# Side-chain replacements in a minibinder against Dialister methylmalonyl-CoA mutase

The target is methylmalonyl-CoA mutase from Dialister, possibly a single domain of it.

Target sequence: MNQEMERQKSVELTKKLADMEGRRPRLYMADMEEDHSKEERKLAATTFADGGWDVDVGSMEIPEDTARHAVENDVHFIYFSTDSPNRVHLTVELERALTLQGRDDILIALQQGEEKEKETLFRYGIAAVFPKDYPLEQASLTMLGLLMAQMEDESD

Starting binder sequence: GDVTVTIDEDGLAPRRSRKKNRYYFAVLIYVIDEDDDYEVFTFSYKVPVDDDDDLDDEERLRRAFAEFRAAAERAAARLRELFSR

This is the structural model for those sequences.
């Protein structure tokens, strides 16, 4: 499956959201654990940008700083991907930092989360948990689906 | 024609909004024909939170998730009917 349909639908959804809000959905690519190559992060950023997102690539930073920069950039979603055993802790600390700043409306997606971790992450308010090889074009569609549901509800 | 309709459990995403007092959900539904040509749909759903219940957040999420799953199954059934005709 080449994901071209998912990419095209992602572009369509980002345009629809931009028409509703006045700007493209903005994604912050977090880097809270030193376990990825620059090339892997560039490829992921390109995939989301090709899907219509306005992408900011974060520096290596602790969750509190990630939250601060996401708030300063007024992003819609933070995306974080790591196979580190610290992934649940780091992701939950990021959510806590957003909440302390009054910005729990900024959503968090974790890639490489395990099935057994989903219930805990969802309870702590993480909006999406994708397995290691889940295609980013599909992740984009799910993330945009959540944003669309929230924005349509606000318009009513 | 025969189609397979699959809810993509790996792409399921919940979101609690305390400001709006509800849950939002999204999931992908795939419709796949016998030749493996496919279509993908984003299914979204919202579940209000009852301010008067005595449930903790864990039980509220569980109940909201059950309502969403039922809604997603109904959507999948409608897609199966539509693409089988």
């Amino acid at each position: 499956m080449n994901q071209e349909m998912e990419r095209q639908k992602s572009v369509e959804l980002t345009k629809k959201l931009a028409d509703m809000e006045g700007r493209r959905p903005r994604l912050y690519m977090a880097d809270m654990e030193e376990d990825h190559s620059k090339e892997e992060r560039k490829l992921a950023a390109t995939t989301f940008a090709d899907g219509g997102w306005d992408v900011d690539v974060g520096s290596m930073e602790i969750p509190e700083d990630t939250a601060r920069h996401a708030v300063e950039n007024d992003v819609h979603f933070i995306y974080f991907s790591t196979d580190s055993p610290n992934r649940v802790h780091l992701t939950v600390e990021l959510e806590r930092a957003l909440t302390l700043q009054g910005r729990d409306d900024i959503l968090i997606a974790l890639q490489q989360g395990e099935e057994k971790e989903k219930e805990t992450l969802f309870r702590y308010g993480i909006a999406a948990v994708f397995p290691k090889d889940y295609p980013l074009e599909q992740a984009s569609l799910t993330m945009l689906g959540l944003l669309m549901a929230q924005m349509e509800d606000e318009s009513d | 024609g025969d189609v397979t309709v699959t809810i993509d459990e790996d792409g399921l995403a919940p979101r609690r909004s305390r400001k709006k007092n509800r849950y939002y959900f999204a999931v992908l539904i795939y419709v796949i024909d016998e030749d493996d040509d496919y279509e993908v749909f984003t299914f979204s759903y919202k579940v209000p939170v009852d301010d008067d219940d005595d449930l903790d957040d864990e039980e509220r999420l569980r109940r909201a998730f059950a309502e969403f799953r039922a809604a997603a199954e109904r959507a999948a059934a409608r897609l199966r009917e539509l693409f089988s005709r």

Every structure and binding outcome described here comes from computation rather than experiment.

## The sheet facing the target's C-terminal helix

The first variant combines E9W and L28N, and the predicted effect on binding is favorable. In the binder's third strand, L28 rests against target Q138 and L141; asparagine keeps the L141 contact and adds a hydrogen bond to the Q138 backbone. Loop position 9 only grazes target K118, whether as glutamate or tryptophan. Elsewhere, binder L12 gains contact with target F122, and binder A13 and A26 with target T142. Neither replacement can be credited alone, and the pair becomes the parent sequence.

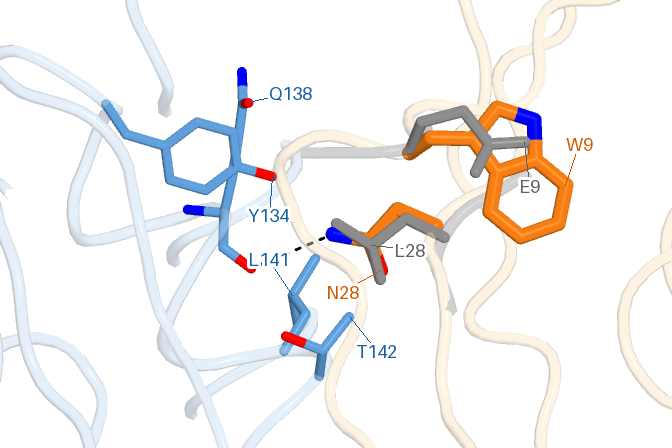
L28N and E9W near target Y134, Q138, L141 and T142, with old side chains in gray, new ones in orange and target residues in blue. In every panel, a dashed line is a polar contact in that particular model; the text follows the consensus of the predictions, so the two can differ.

With T42V, in the fourth strand, modelled engagement of the target persists unchanged. Threonine lies at the edge of contact with target L141, T142 and G145, whereas the nonpolar valine settles against L141. Losses elsewhere, including the contact of binder L12 with target F122, may offset this. The parent sequence keeps T42.

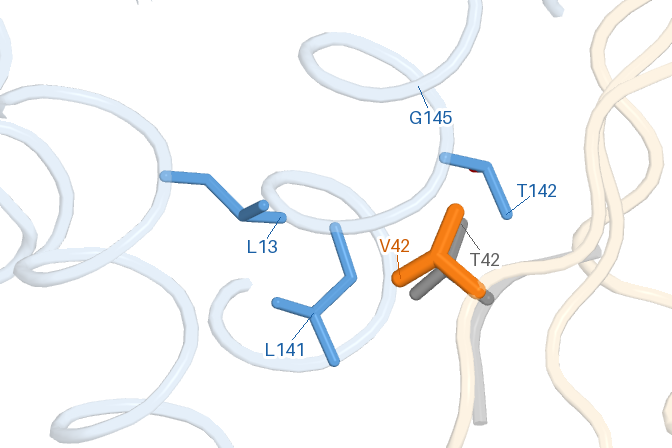
T42V with target L13, L141, T142 and G145.

## The second strand and the loop before it

In the P14A variant, the predicted bond with the target is stronger than in the parent sequence. Both residues lie against target F122, but alanine also forms a backbone-to-backbone hydrogen bond with target A127. Proline lacks an amide hydrogen and restricts the backbone, so its removal plausibly lets the second strand pair with the target. Neighboring binder R15 also gains a salt bridge to target D104. A14 joins the parent sequence.

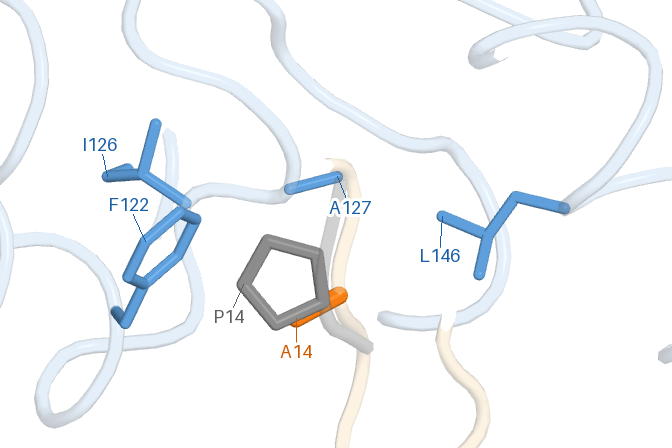
P14A with target F122, I126, A127 and L146.

The computed effect of D8N together with R15L is neutral. In the first strand, asparagine preserves the aspartate's contacts with target Y134 and adds a hydrogen bond to target Q138. Leucine gives up the arginine's polar bonds to target D104 and Q150 but still touches L107, L146 and Q150. Either those bonds contribute little or the replacements compensate for each other. Neither is retained.

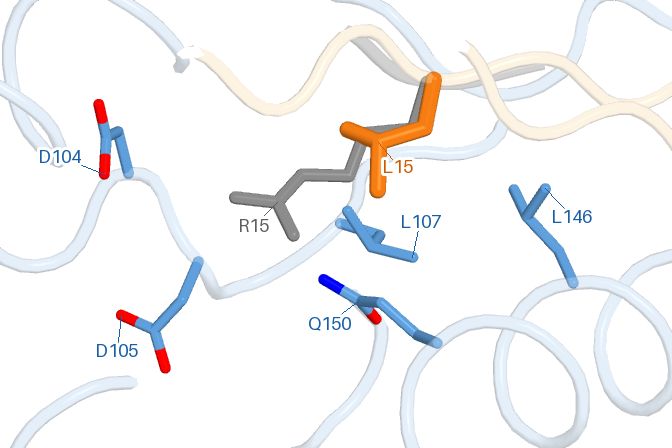
R15L with target D104, D105, L107, L146 and Q150.

Predicted engagement also holds steady with L12V, which is not carried forward. Valine meets target F122 as leucine does, suggesting that a shorter aliphatic side chain is enough for this loop to reach the aromatic ring.

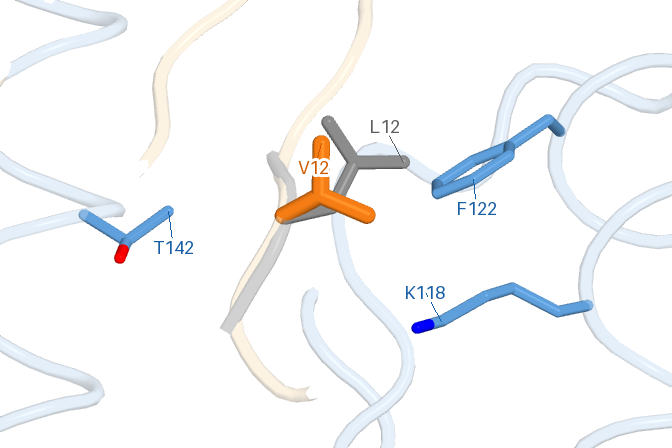
L12V with target K118, F122 and T142.

## Charged contacts

The R62Y variant is expected to bind as strongly as the parent sequence. In the binder's helix, R62 forms a salt bridge with target E119, while tyrosine finds no lasting partner. The ion pair appears dispensable, as is common where water competes for charged groups. R62 stays.

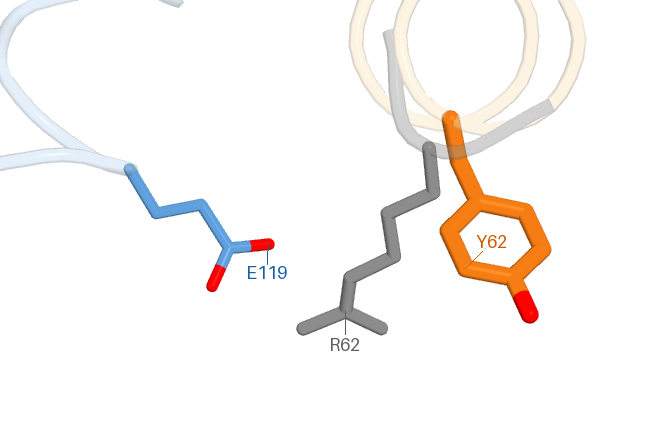
R62Y with target E119.

R15K and Y30K together have a neutral modelled effect. K15 forms a salt bridge with target E95 in place of D104 and keeps the packing against L107 and L146. In the third strand, K30 retains the tyrosine's hydrogen bond to target Q138 but loses its contacts with target E6. The altered polar network seems about equivalent, and the parent sequence stands.

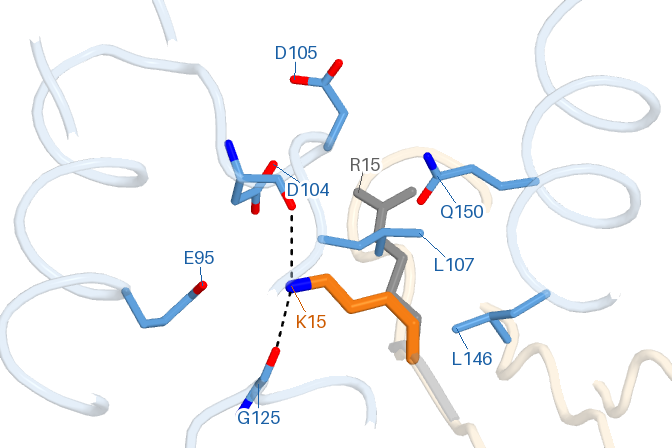
R15K with target E95, D104, D105, L107, G125, L146 and Q150.

## Small residues near the target surface

With G11H, predicted engagement wanes. The backbone of this loop glycine hydrogen-bonds to target Y134 and T142. Histidine lies against target F130, P131 and Y134, but both bonds disappear, as does the packing of binder D8 and D10 on Y134. A bulky side chain probably displaces a loop that glycine allows to approach closely, so G11 is kept.

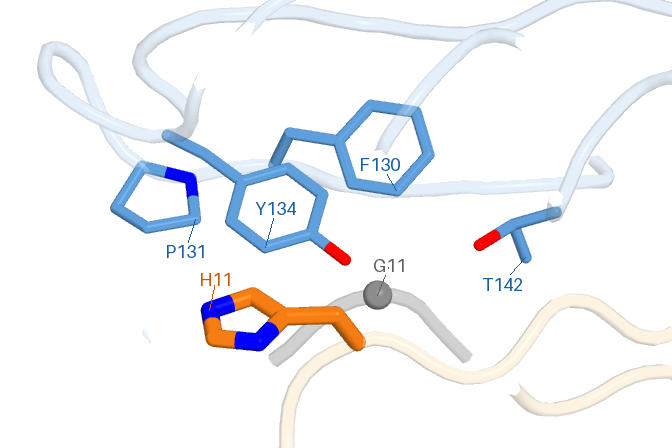
G11H with target F130, P131, Y134 and T142.

In the S44T variant, the computed bond with the target matches that of the parent sequence. The fourth-strand serine hydrogen-bonds to the backbone of target G145, whereas threonine simply rests on that residue. Having no side chain, G145 may leave room for either small residue. Serine remains.

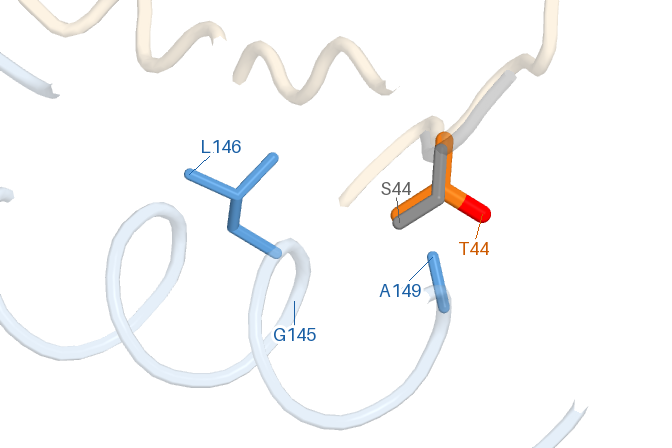
S44T with target G145, L146 and A149.

## The target's N-terminal segment

The predicted effect of Y38L with E58S is neutral, and neither is adopted. Fourth-strand Y38 covers target M1, M5 and E6 and hydrogen-bonds to E6; leucine reaches only M5. In the binder's helix, serine removes a negative charge near target E119 and hydrogen-bonds to target R123, which the glutamate leaned against. Reduced repulsion could be balancing the lost packing.

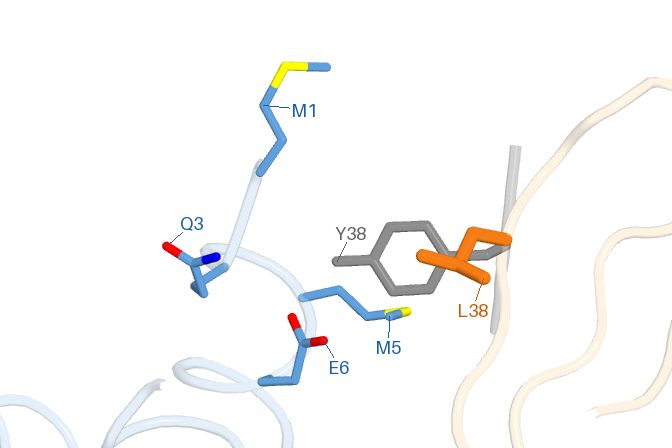
Y38L with target M1, Q3, M5 and E6.

Modelled engagement persists unchanged with Y38F alone. Phenylalanine covers the same target residues, M1, M5 and E6, without the hydrogen bond to E6, which implies that the hydroxyl adds little. The parent sequence keeps tyrosine.

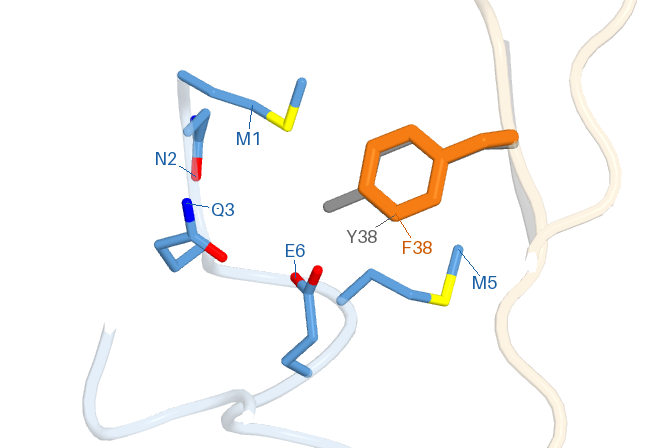
Y38F with target M1, N2, Q3, M5 and E6.

## The third strand and its surroundings

In the N28L variant, which restores the starting residue, predicted binding is about as strong as in the parent sequence. Leucine again touches target Q138 and L141, without the hydrogen bond to the Q138 backbone. Asparagine is retained but appears unnecessary in this background. The earlier gain might therefore owe something to W9, although its marginal contact offers no explanation.

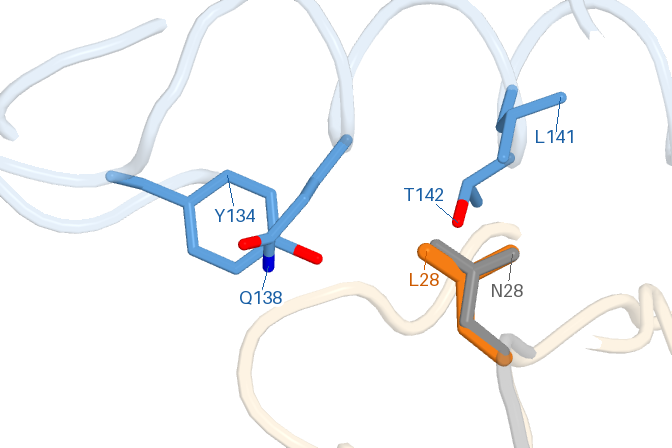
N28L with target Y134, Q138, L141 and T142.

The computed effect of N21H with S84G is neutral, and both are set aside. Neither position, one in the third strand and the other near the binder's C terminus, makes sustained contact with the target before or after replacement.

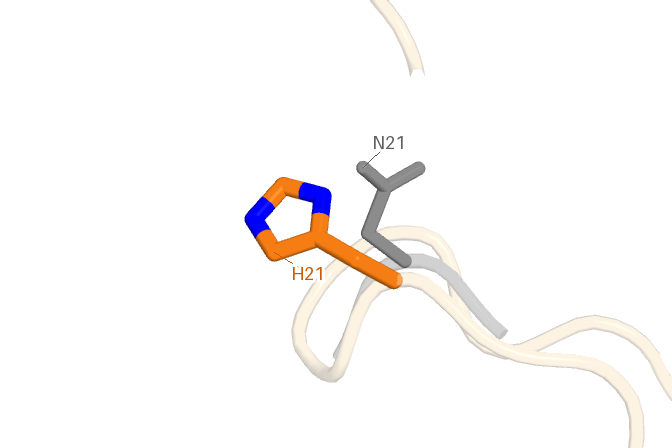
N21H, with no target residue near enough to be drawn.

With R15I and F25Y, expected engagement stays level. Isoleucine loses the arginine's polar bonds and lies against target L107, G125, A127 and L146, while either aromatic residue at position 25 only brushes L146. Every residue tried at position 15 touches L107 and L146, so nonpolar contact may matter more there than charge, though each was tested alongside another replacement. The parent sequence is unaltered.

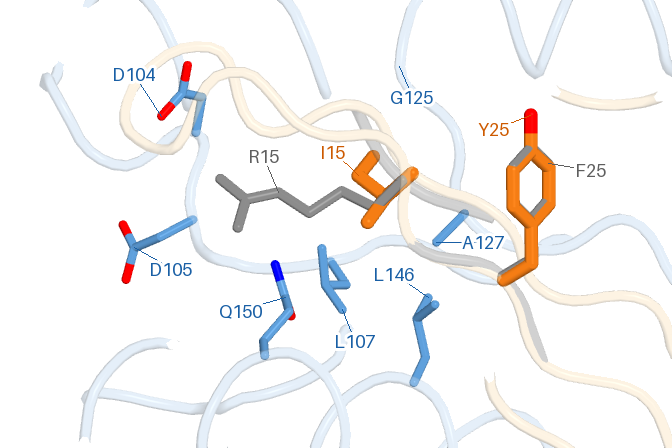
R15I and F25Y with target D104, D105, L107, G125, A127, L146 and Q150.

The variant carrying V40Q and E58Y is predicted to bind on a par with the parent sequence. In the fourth strand, glutamine exchanges the valine's packing on target K9 for hydrogen bonds and still meets target L141. Tyrosine keeps the contact with target R123 and replaces the like-charge encounter with target E119 by a hydrogen bond. Losses elsewhere, including the bond from binder G11 to target Y134, may cancel these gains, and neither replacement is kept.

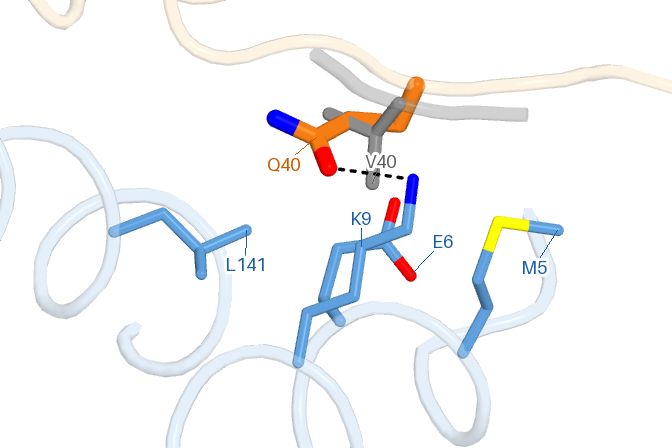
V40Q with target M5, E6, K9 and L141.

## What the target asks of a binder

The best design carries E9W, P14A and L28N. Its interface is modelled with confidence, and its predicted binding is far better than that of the starting design.

Final binder sequence: GDVTVTIDWDGLAARRSRKKNRYYFAVNIYVIDEDDDYEVFTFSYKVPVDDDDDLDDEERLRRAFAEFRAAAERAAARLRELFSR

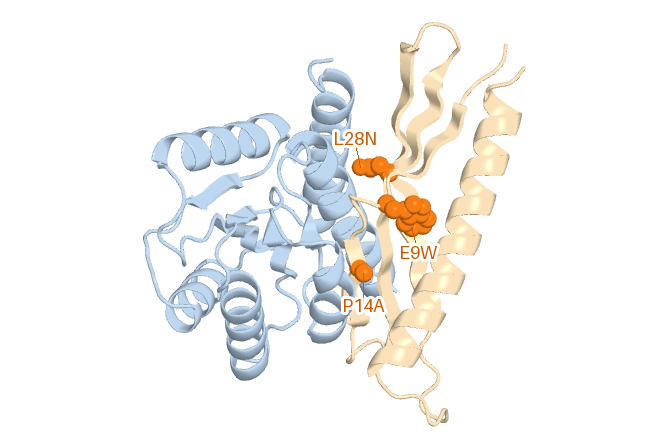
The final complex, with the target in pale blue, the binder in pale orange and side chains that differ from the start as orange spheres.

The predictions favor a close backbone fit. Binder position 14 does better with alanine, which can pair with target A127, than with proline. Position 11 does better with glycine, whose backbone reaches target Y134 and T142, than with histidine. Proline in this strand and bulk at this loop position are the features to avoid.

Around this core, the models place aliphatic residues at binder positions 12 and 61 against target F122, and small residues at 13, 26 and 44 against the target helix spanning T142 to L146. Position 15 appears to need some nonpolar surface for target L107 and L146. Position 28 accepts asparagine or leucine beside target Q138 and L141, and position 38 accepts either aromatic residue tried over target M5. Binder R22, Y24 and K46 engage target D153, but their importance is untested. Exchanging outlying salt bridges and side-chain hydrogen bonds brings little predicted change.